# A nanobody against a DUF2087 domain-containing protein

The target is a DUF2087 domain-containing protein from Unaquatrovirus.

Target sequence: MYQNKIYRVTFLIKQLLEFRVIKKSDWEVFDMSPEMDNKTIMRDIAEIKRLMKDIYGYELVYNRNENHYELR

Starting nanobody, numbered sequentially along the chain: QVQLQESGGGLVQAGGSLRLSCAASGRTDSLNFMGWFRQAPGKEREFVAAVILYDGSTYYADSVKGRFTISRDNAKNTVFLQMNSLKPEDTAVYYCAGFAIRSYGDDIRIYLYWGKGTQVTVSS

Folding the sequences together gives this model.
């Protein structure tokens, strides 16, 4: 169970490192139980925001027009 | 705590090759992946390459795909960056980075470790 969180977060980090965006479909790669849905996504995003600010000084923000998170 | 030490930087002519090493010491069993970033004077820090330690998969920035190869030596907790077909645009300080991802109930924490950097200079 804890391994799934680590694998998911590792994947999201690599998506941002490679492409500078993450999409909702990037979470859909991991079959998540209903009780881990929106809260889990928000917690992942919060910690990844801290990491990206530490690495680049950029903010991770949601782009409603493109329907993804991106570094600005 | 984790300590990262880079080596292998130097001066090389365009078209040449270099191999960087990053040795990890301390509580290295906690690392989820290791990688390389670089920063040239007056430019933003950029991602170069990473390896995910639990499955060995590798990832590269577009600017280095096909020219750079990241690999690891599990016995020594060391990652390598083989840099071939070097260009003047590859001139930068190269930093090793390590990421530890830990779960605390519903929360996660990401710990980031940096090496001191090693200079790579590619002359034309």
């Amino acid at each position: 169970m804890y391994q799934n969180k680590i694998y998911r977060v590792t994947f999201l980090i690599k998506q941002l490192l490679e492409f500078r965006v993450i999409k909702k479909s990037d979470w859909e790669v991991f079959d998540m139980s209903p009780e881990m849905d929106n809260k889990t996504i928000m917690r992942d995003i919060a910690e990844i925001k801290r990491l990206m600010k530490d690495i680049y000084g950029y903010e991770l923000v949601y782009n409603r027009n493109e329907n993804h998170y991106e570094l600005r | 705590q984790v300590q990262l030490q880079e080596s292998g930087g130097g001066l090389v002519q365009a078209g040449g090759s270099l191999r960087l090493s990053c040795a990890a010491s301390g509580r290295t069993d906690s690392l989820n992946f290791m990688g390389w970033f670089r920063q040239a004077p007056g430019k933003e820090r950029e991602f170069v390459a990473a390896v995910i330690l639990y499955d060995g998969s590798t990832y590269y920035a577009d600017s280095v795909k096909g020219r750079f190869t990241i690999s690891r030596d599990n016995a020594k907790n060391t990652v390598f960056l083989q840099m071939n077909s070097l260009k003047p645009e590859d001139t930068a300080v190269y930093y090793c980075a390590g990421f530890a991802i830990r779960s605390y109930g519903d929360d996660i924490r990401i710990y980031l470790y940096w090496g001191k950097g090693t200079q790579v200079t590619v002359s034309s």

Every structure and outcome here is computed, so the verdicts reflect predicted interfaces rather than measured affinities.

## CDR2 and its helical neighbors

The binder's Y54 rests on the target's Y7 and T10, and its Y59 on the target's K14 and E18. What does Y54→L/Y59→E do to the starting design, our first baseline? The variant is a far poorer predicted binder, with no reliable placement on the target. Leucine lacks the flat ring, and glutamate might repel target E18, but the trial cannot separate these effects.

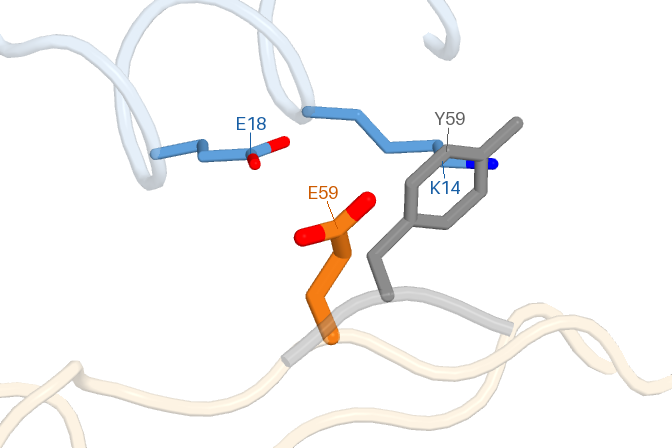
Y59→E near target K14 and E18, with the old side chain gray, the new one orange and target residues blue. Dashes in these pictures mark polar contacts in a single prediction; a bond that most other predictions lack is treated as absent in the text.

What about Y54→E/S103→D, which changes the same tyrosine and a CDR3 serine that grazes target K5? The calculation strongly disfavors the pair and settles on no clear pose. Although aspartate could in principle pair with that lysine, a charge at binder position 54 may be a poor substitute for ring packing.

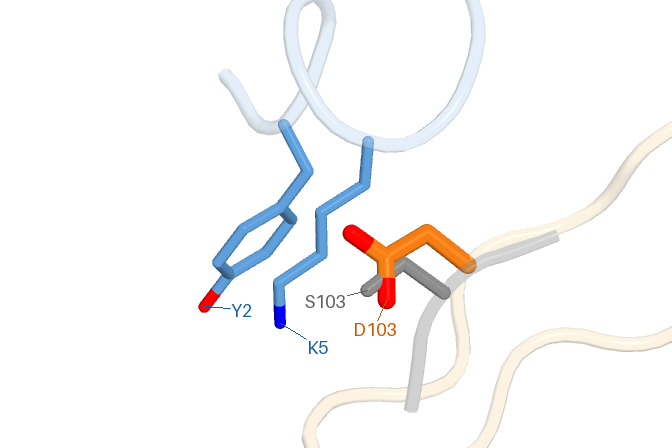
S103→D with target Y2 and K5.

How does Y59→I/S103→A fare, replacing the tyrosine on target K14 and E18 and the serine beside target K5? It is a better predicted binder and becomes the baseline. Binder I59 keeps both partners and adds target L17, which binder F33 gives up, while A103 settles against target K5 and I6. Both side chains are now nonpolar, which plausibly suits these surfaces, though neither can take the credit alone.

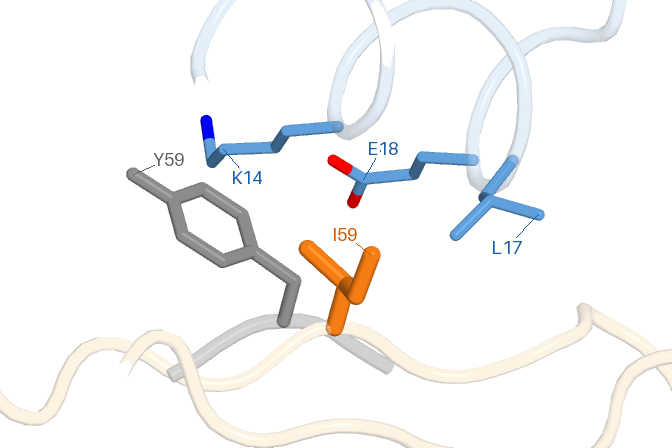
Y59→I with target K14, L17 and E18.

Binder S57 only brushes target K14, so what follows from S57→R? This mutation is heavily disfavored by the calculation, and the binding mode becomes uncertain. A long, positive side chain beside a lysine probably brings both crowding and repulsion.

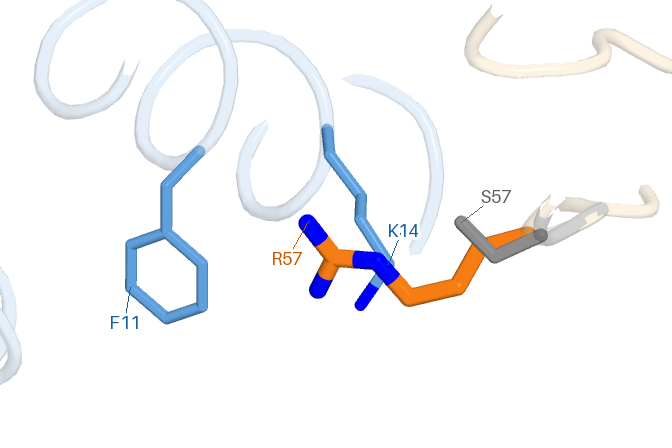
S57→R laid onto the baseline pose, with target F11 and K14.

## CDR3 along the target's helices

With binder Y54 on target Y7 and T10, and binder L112 on target L51, what should we expect of Y54→F/L112→E? The result is a much poorer predicted binder that cannot be placed with confidence. Phenylalanine removes only a hydroxyl, whereas glutamate brings charge to a hydrophobic contact. The latter looks more disruptive, but either could be responsible.

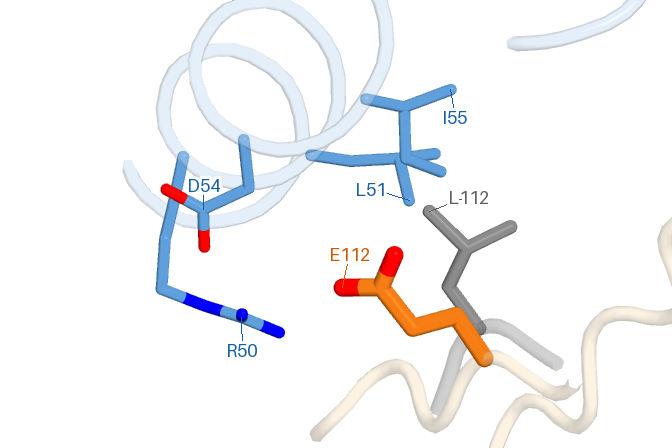
L112→E with target R50, L51, D54 and I55.

Binder D106 forms a salt bridge with target R43. How does the interface take the charge reversal D106→R? The calculation disfavors it by a wide margin, leaving no dependable pose. The likely cause is that a positive side chain now faces a positive partner.

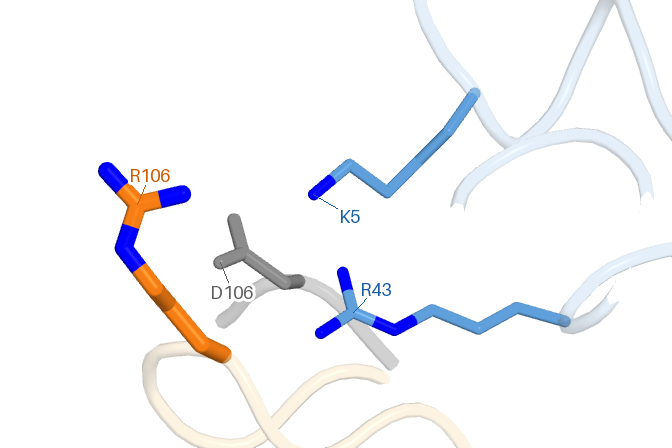
D106→R laid onto the baseline pose, with target K5 and R43.

And the opposite reversal, R109→D, where the binder's arginine makes only glancing contact with target E47? The calculation is essentially indifferent, and the baseline stays. The aspartate sits near the like-charged E47, binder I110 loses its backbone hydrogen bond to that residue, and binder A103 trades target K5 for Y2. Position 109 may be exposed enough for water to soften the repulsion.

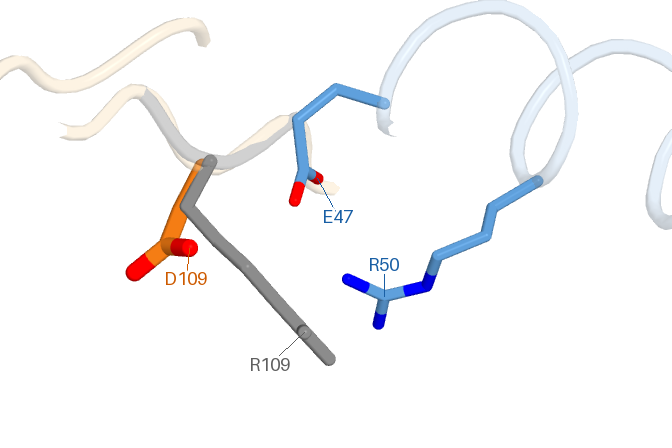
R109→D with target E47 and R50.

## CDR1 and the flanking loops

Binder F33 lies across target T10, I13 and K14, and binder I59 across target K14, L17 and E18. Where does F33→T/I59→Y lead? It gives a far poorer predicted binder with no trustworthy pose. Since the starting design accommodates Y59, suspicion leans toward the small, polar threonine, although the trial does not isolate it.

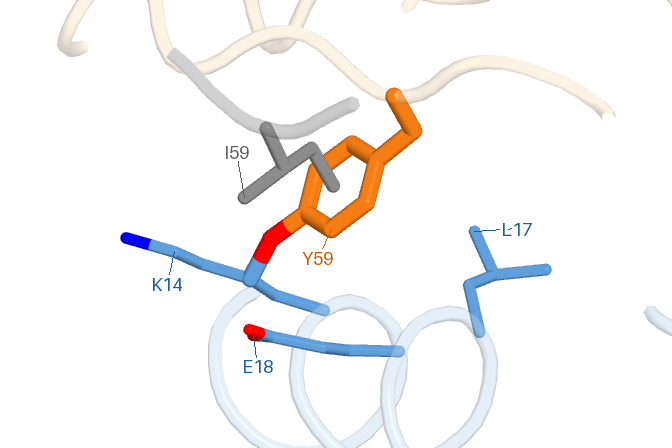
I59→Y with target K14, L17 and E18.

What happens with F33→I/I108→Y, which changes that same phenylalanine and an isoleucine touching target K5 and V9? The calculation favors this pair, and both mutations enter the baseline. Binder I33 retains target T10 and I13. Binder Y108 keeps the old contacts, reaches target E47, and hydrogen-bonds to target D44 and, through its backbone, to R43. Binder I110 gains target I13 but loses I48, and binder D106 gives up its salt bridge. The wider reach of Y108 may explain the gain, but I33 could contribute too.

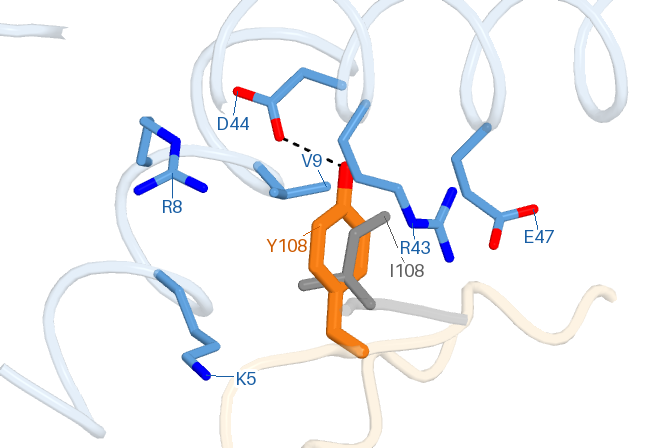
I108→Y with target K5, R8, V9, R43, D44 and E47.

## CDR3 and the hydrophobic patch

Binder F99 sits among target I13, L17, L51 and I55. What difference does one hydroxyl make, in F99→Y? The variant is a much poorer predicted binder. The ring still touches I13, L51 and I55, but binder positions 99 and 59 both lose L17. The added polar tip probably fits badly among nonpolar side chains that offer it no hydrogen bond.

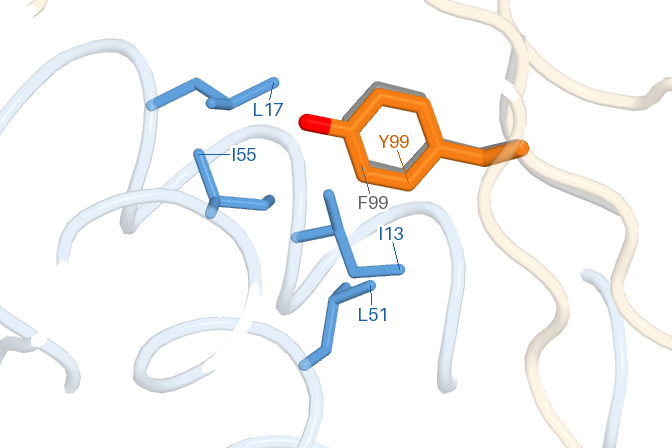
F99→Y with target I13, L17, L51 and I55.

Binder I101 touches target I6, V9 and T10, and the backbone of binder G105 hydrogen-bonds to target K5. How is I101→W/G105→K received? It is sharply disfavored by the calculation. Tryptophan contacts target K5, I6 and V9, while the new lysine finds no lasting partner. Binder D107 loses its salt bridge to target R43, and binder Y108 its backbone bond to the same residue. Added bulk, or the loss of glycine's flexibility, may distort the loop.

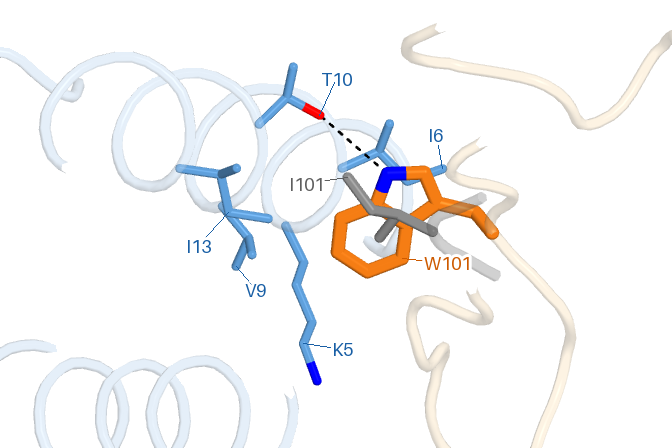
I101→W with target K5, I6, V9, T10 and I13.

Back among target I13, L17, L51 and I55, what does F99→I do? It makes a better predicted binder and is carried forward. The isoleucine touches only I13 and L51, but binder I110 regains target I48 and binder L112 reaches target D54. A compact nonpolar side chain may let its neighbors settle closer. Contact with L17 is lost here as well, so that loss alone is unlikely to explain the tyrosine result.

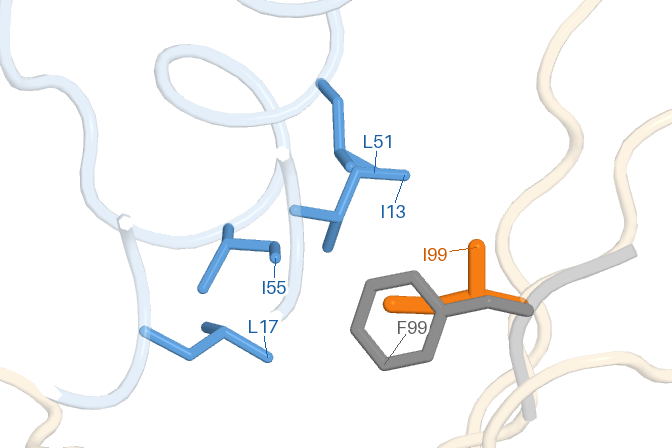
F99→I with target I13, L17, L51 and I55.

## Across the three loops

Binder I52 leans on target K14. Binder I110 contacts target V9, I13, E47, I48 and L51, with backbone hydrogen bonds to E47 and R50. What comes of I52→D/I110→L? The calculation strongly disfavors the variant and cannot place it reliably. Aspartate may be costly to bury even near a lysine, or leucine's different branching may misfit a closely surrounded site.

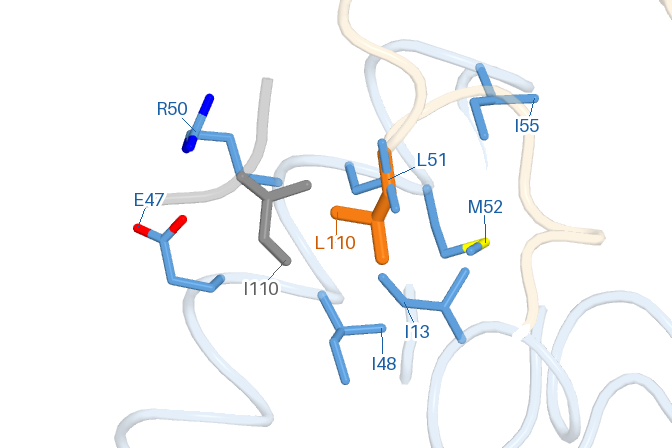
I110→L laid onto the baseline pose, with target I13, E47, I48, R50, L51 and I55.

How about Y54→L/I59→Q, altering the binder's contacts with target Y7 and T10 and with target K14, L17 and E18? This is a far poorer predicted binder. The pose shifts, neither new residue holds a steady contact, and binder framework residue F37 leaves target L17. Together, the original CDR2 side chains may help set the nanobody's orientation.

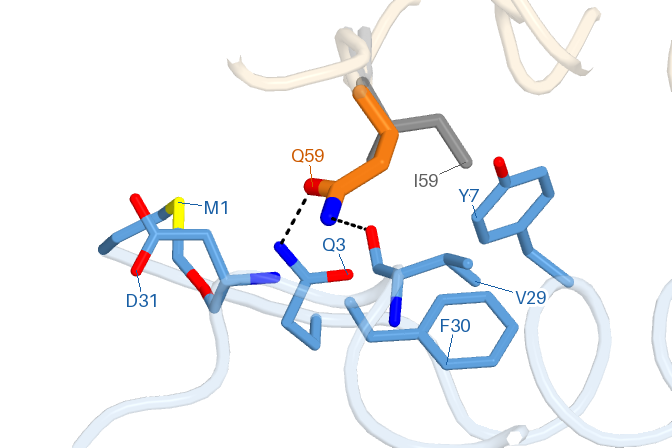
I59→Q with the earlier binder laid onto the variant's pose, and target M1, Q3, Y7, V29, F30 and D31.

Binder N32 skims target I6 and T10, near where binder Y54 meets target Y7 and T10. What is the effect of N32→L/Y54→S? The pair is plainly disfavored by the calculation. Leucine does engage I6, but serine makes no persistent contact. Binder I101 also loses target I6 and T10, and binder G105 its bond to target K5. Serine is probably too short to replace the ring, and leucine may compete with I101 for space.

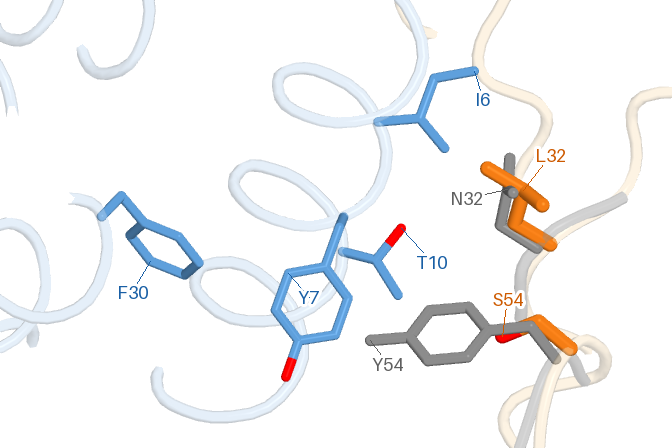
N32→L/Y54→S with target I6, Y7, T10 and F30.

What of I52→Y/I101→R, where the binder's isoleucines touch target K14 and target I6, V9, T10 and I13, respectively? The outcome is a much poorer predicted binder whose position is unresolved. Arginine brings charge to a largely hydrophobic surface near target K5, and tyrosine may crowd CDR2. Either could be enough.

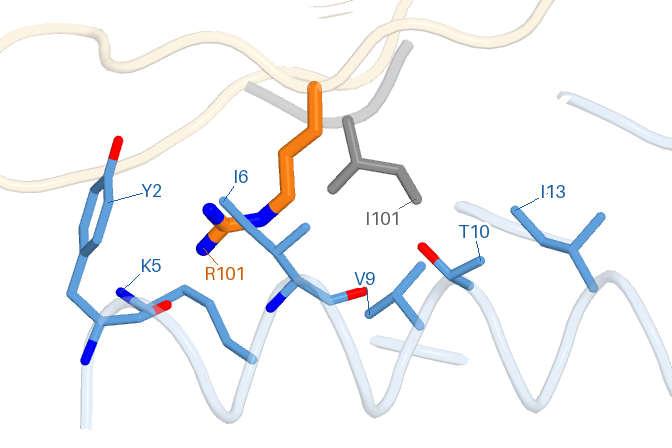
I101→R laid onto the baseline pose, with target Y2, K5, I6, V9, T10 and I13.

Binder I33 covers target T10 and I13. How does I33→P compare? Proline yields a poorer predicted binder. It only just reaches those residues, and binder I110 loses target I13 and I48, although binder N32 gains a hydrogen bond to target T10. Proline's short ring probably underfills the site and may constrain the backbone.

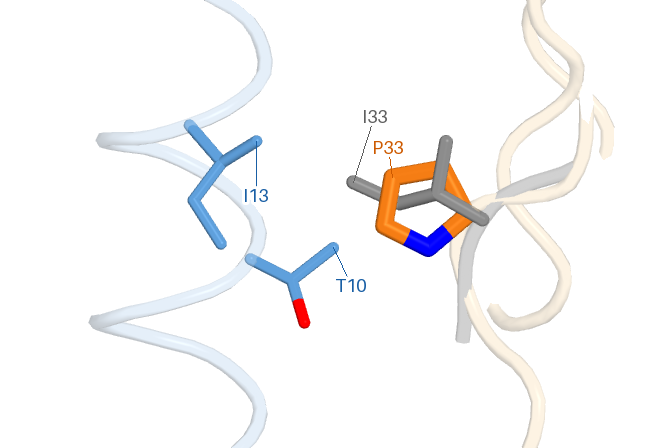
I33→P with target T10 and I13.

Binder I101 spans target I6, V9, T10 and I13, while binder I110 nestles among target V9, I13, E47, I48 and L51. What if one shrinks and the other grows, in I101→V/I110→Y? The calculation disfavors this heavily. Valine keeps only I6 and V9. Tyrosine lies against target R50, L51 and D54 and hydrogen-bonds to all of them, but leaves V9, I13, E47 and I48. The new polar bonds apparently cannot repay the hydrophobic packing lost across the two sites.

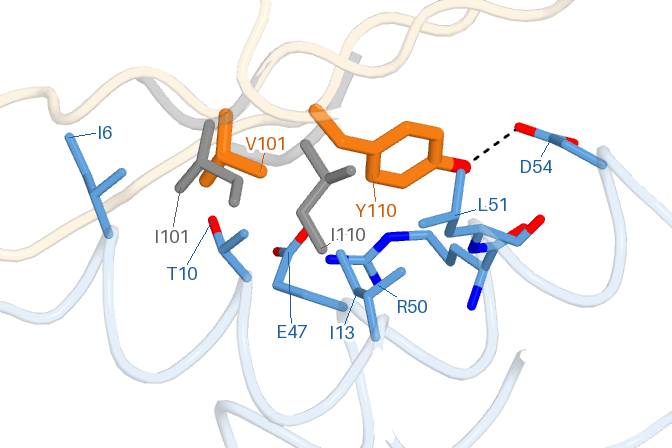
I101→V/I110→Y with target I6, T10, I13, E47, R50, L51 and D54.

Binder Y108 touches target K5, V9 and E47 and hydrogen-bonds to R43 and D44, while binder R109 sits near the like-charged R43. What does Y108→F/R109→L change? Predicted binding is about the same, and the baseline is kept. Phenylalanine preserves the packing and the backbone bond to R43 but cannot hydrogen-bond to D44. Leucine merely grazes target R43 and E47. The ring may matter more than its hydroxyl, unless removing the arginine offsets a loss.

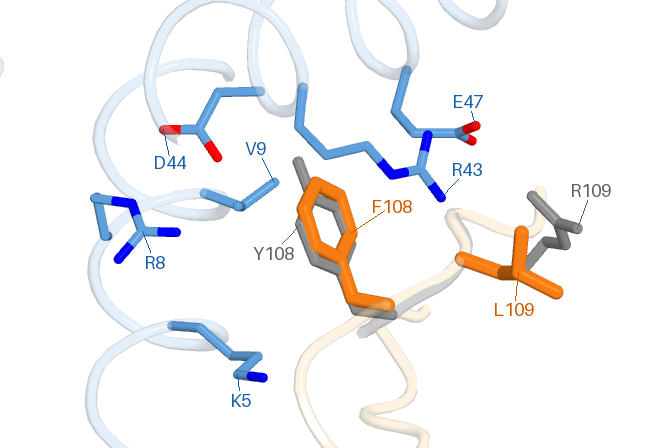
Y108→F/R109→L with target K5, R8, V9, R43, D44 and E47.

## The whole interface

The best design carries F33→I/Y59→I/F99→I/S103→A/I108→Y. It is a far better predicted binder than the start, and its interface is modelled with confidence.

Final sequence: QVQLQESGGGLVQAGGSLRLSCAASGRTDSLNIMGWFRQAPGKEREFVAAVILYDGSTIYADSVKGRFTISRDNAKNTVFLQMNSLKPEDTAVYYCAGIAIRAYGDDYRIYLYWGKGTQVTVSS

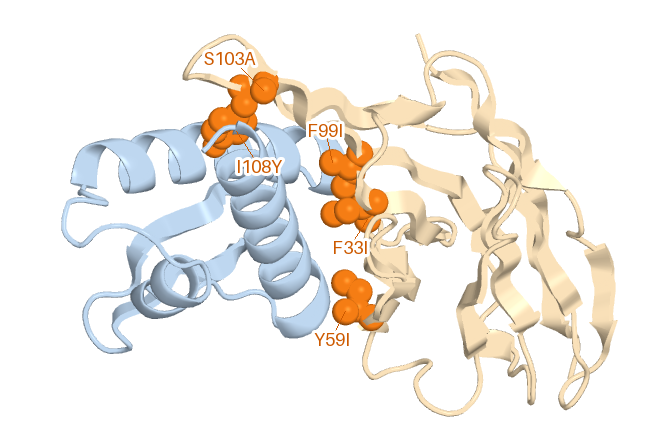
The final complex, with the target pale blue, the binder pale orange and the side chains that differ from the start as orange spheres.

What does this target want from a binder? The predictions favor compact hydrophobic side chains over the helical surface formed by target I6, V9, I13, L17, I48, L51 and I55. Isoleucines at binder positions 33, 59, 99, 101 and 110 supply much of this, supported by L112 and framework residues F37, F47 and W114. The evidence is most direct at 99, where isoleucine beats phenylalanine and tyrosine does far worse, and at 33, where isoleucine beats proline.

Around that core, the predictions favor an aromatic ring at binder position 108 and go along with a small alanine at 103. They also favor keeping binder Y54 and I52, though these are only ever replaced alongside other mutations. The modelled polar contacts join the binder's backbone at 105 and 106 to target K5, binder D107 to target R43, and binder framework residues E44 and R45 to target Y58 and I55. Binder position 109 appears permissive.

The calculation argues against arginine at binder positions 57 and 106, beside target K14 and R43. It also disfavors variants that bring charge, polar groups or extra bulk into the hydrophobic core, even when they make new hydrogen bonds.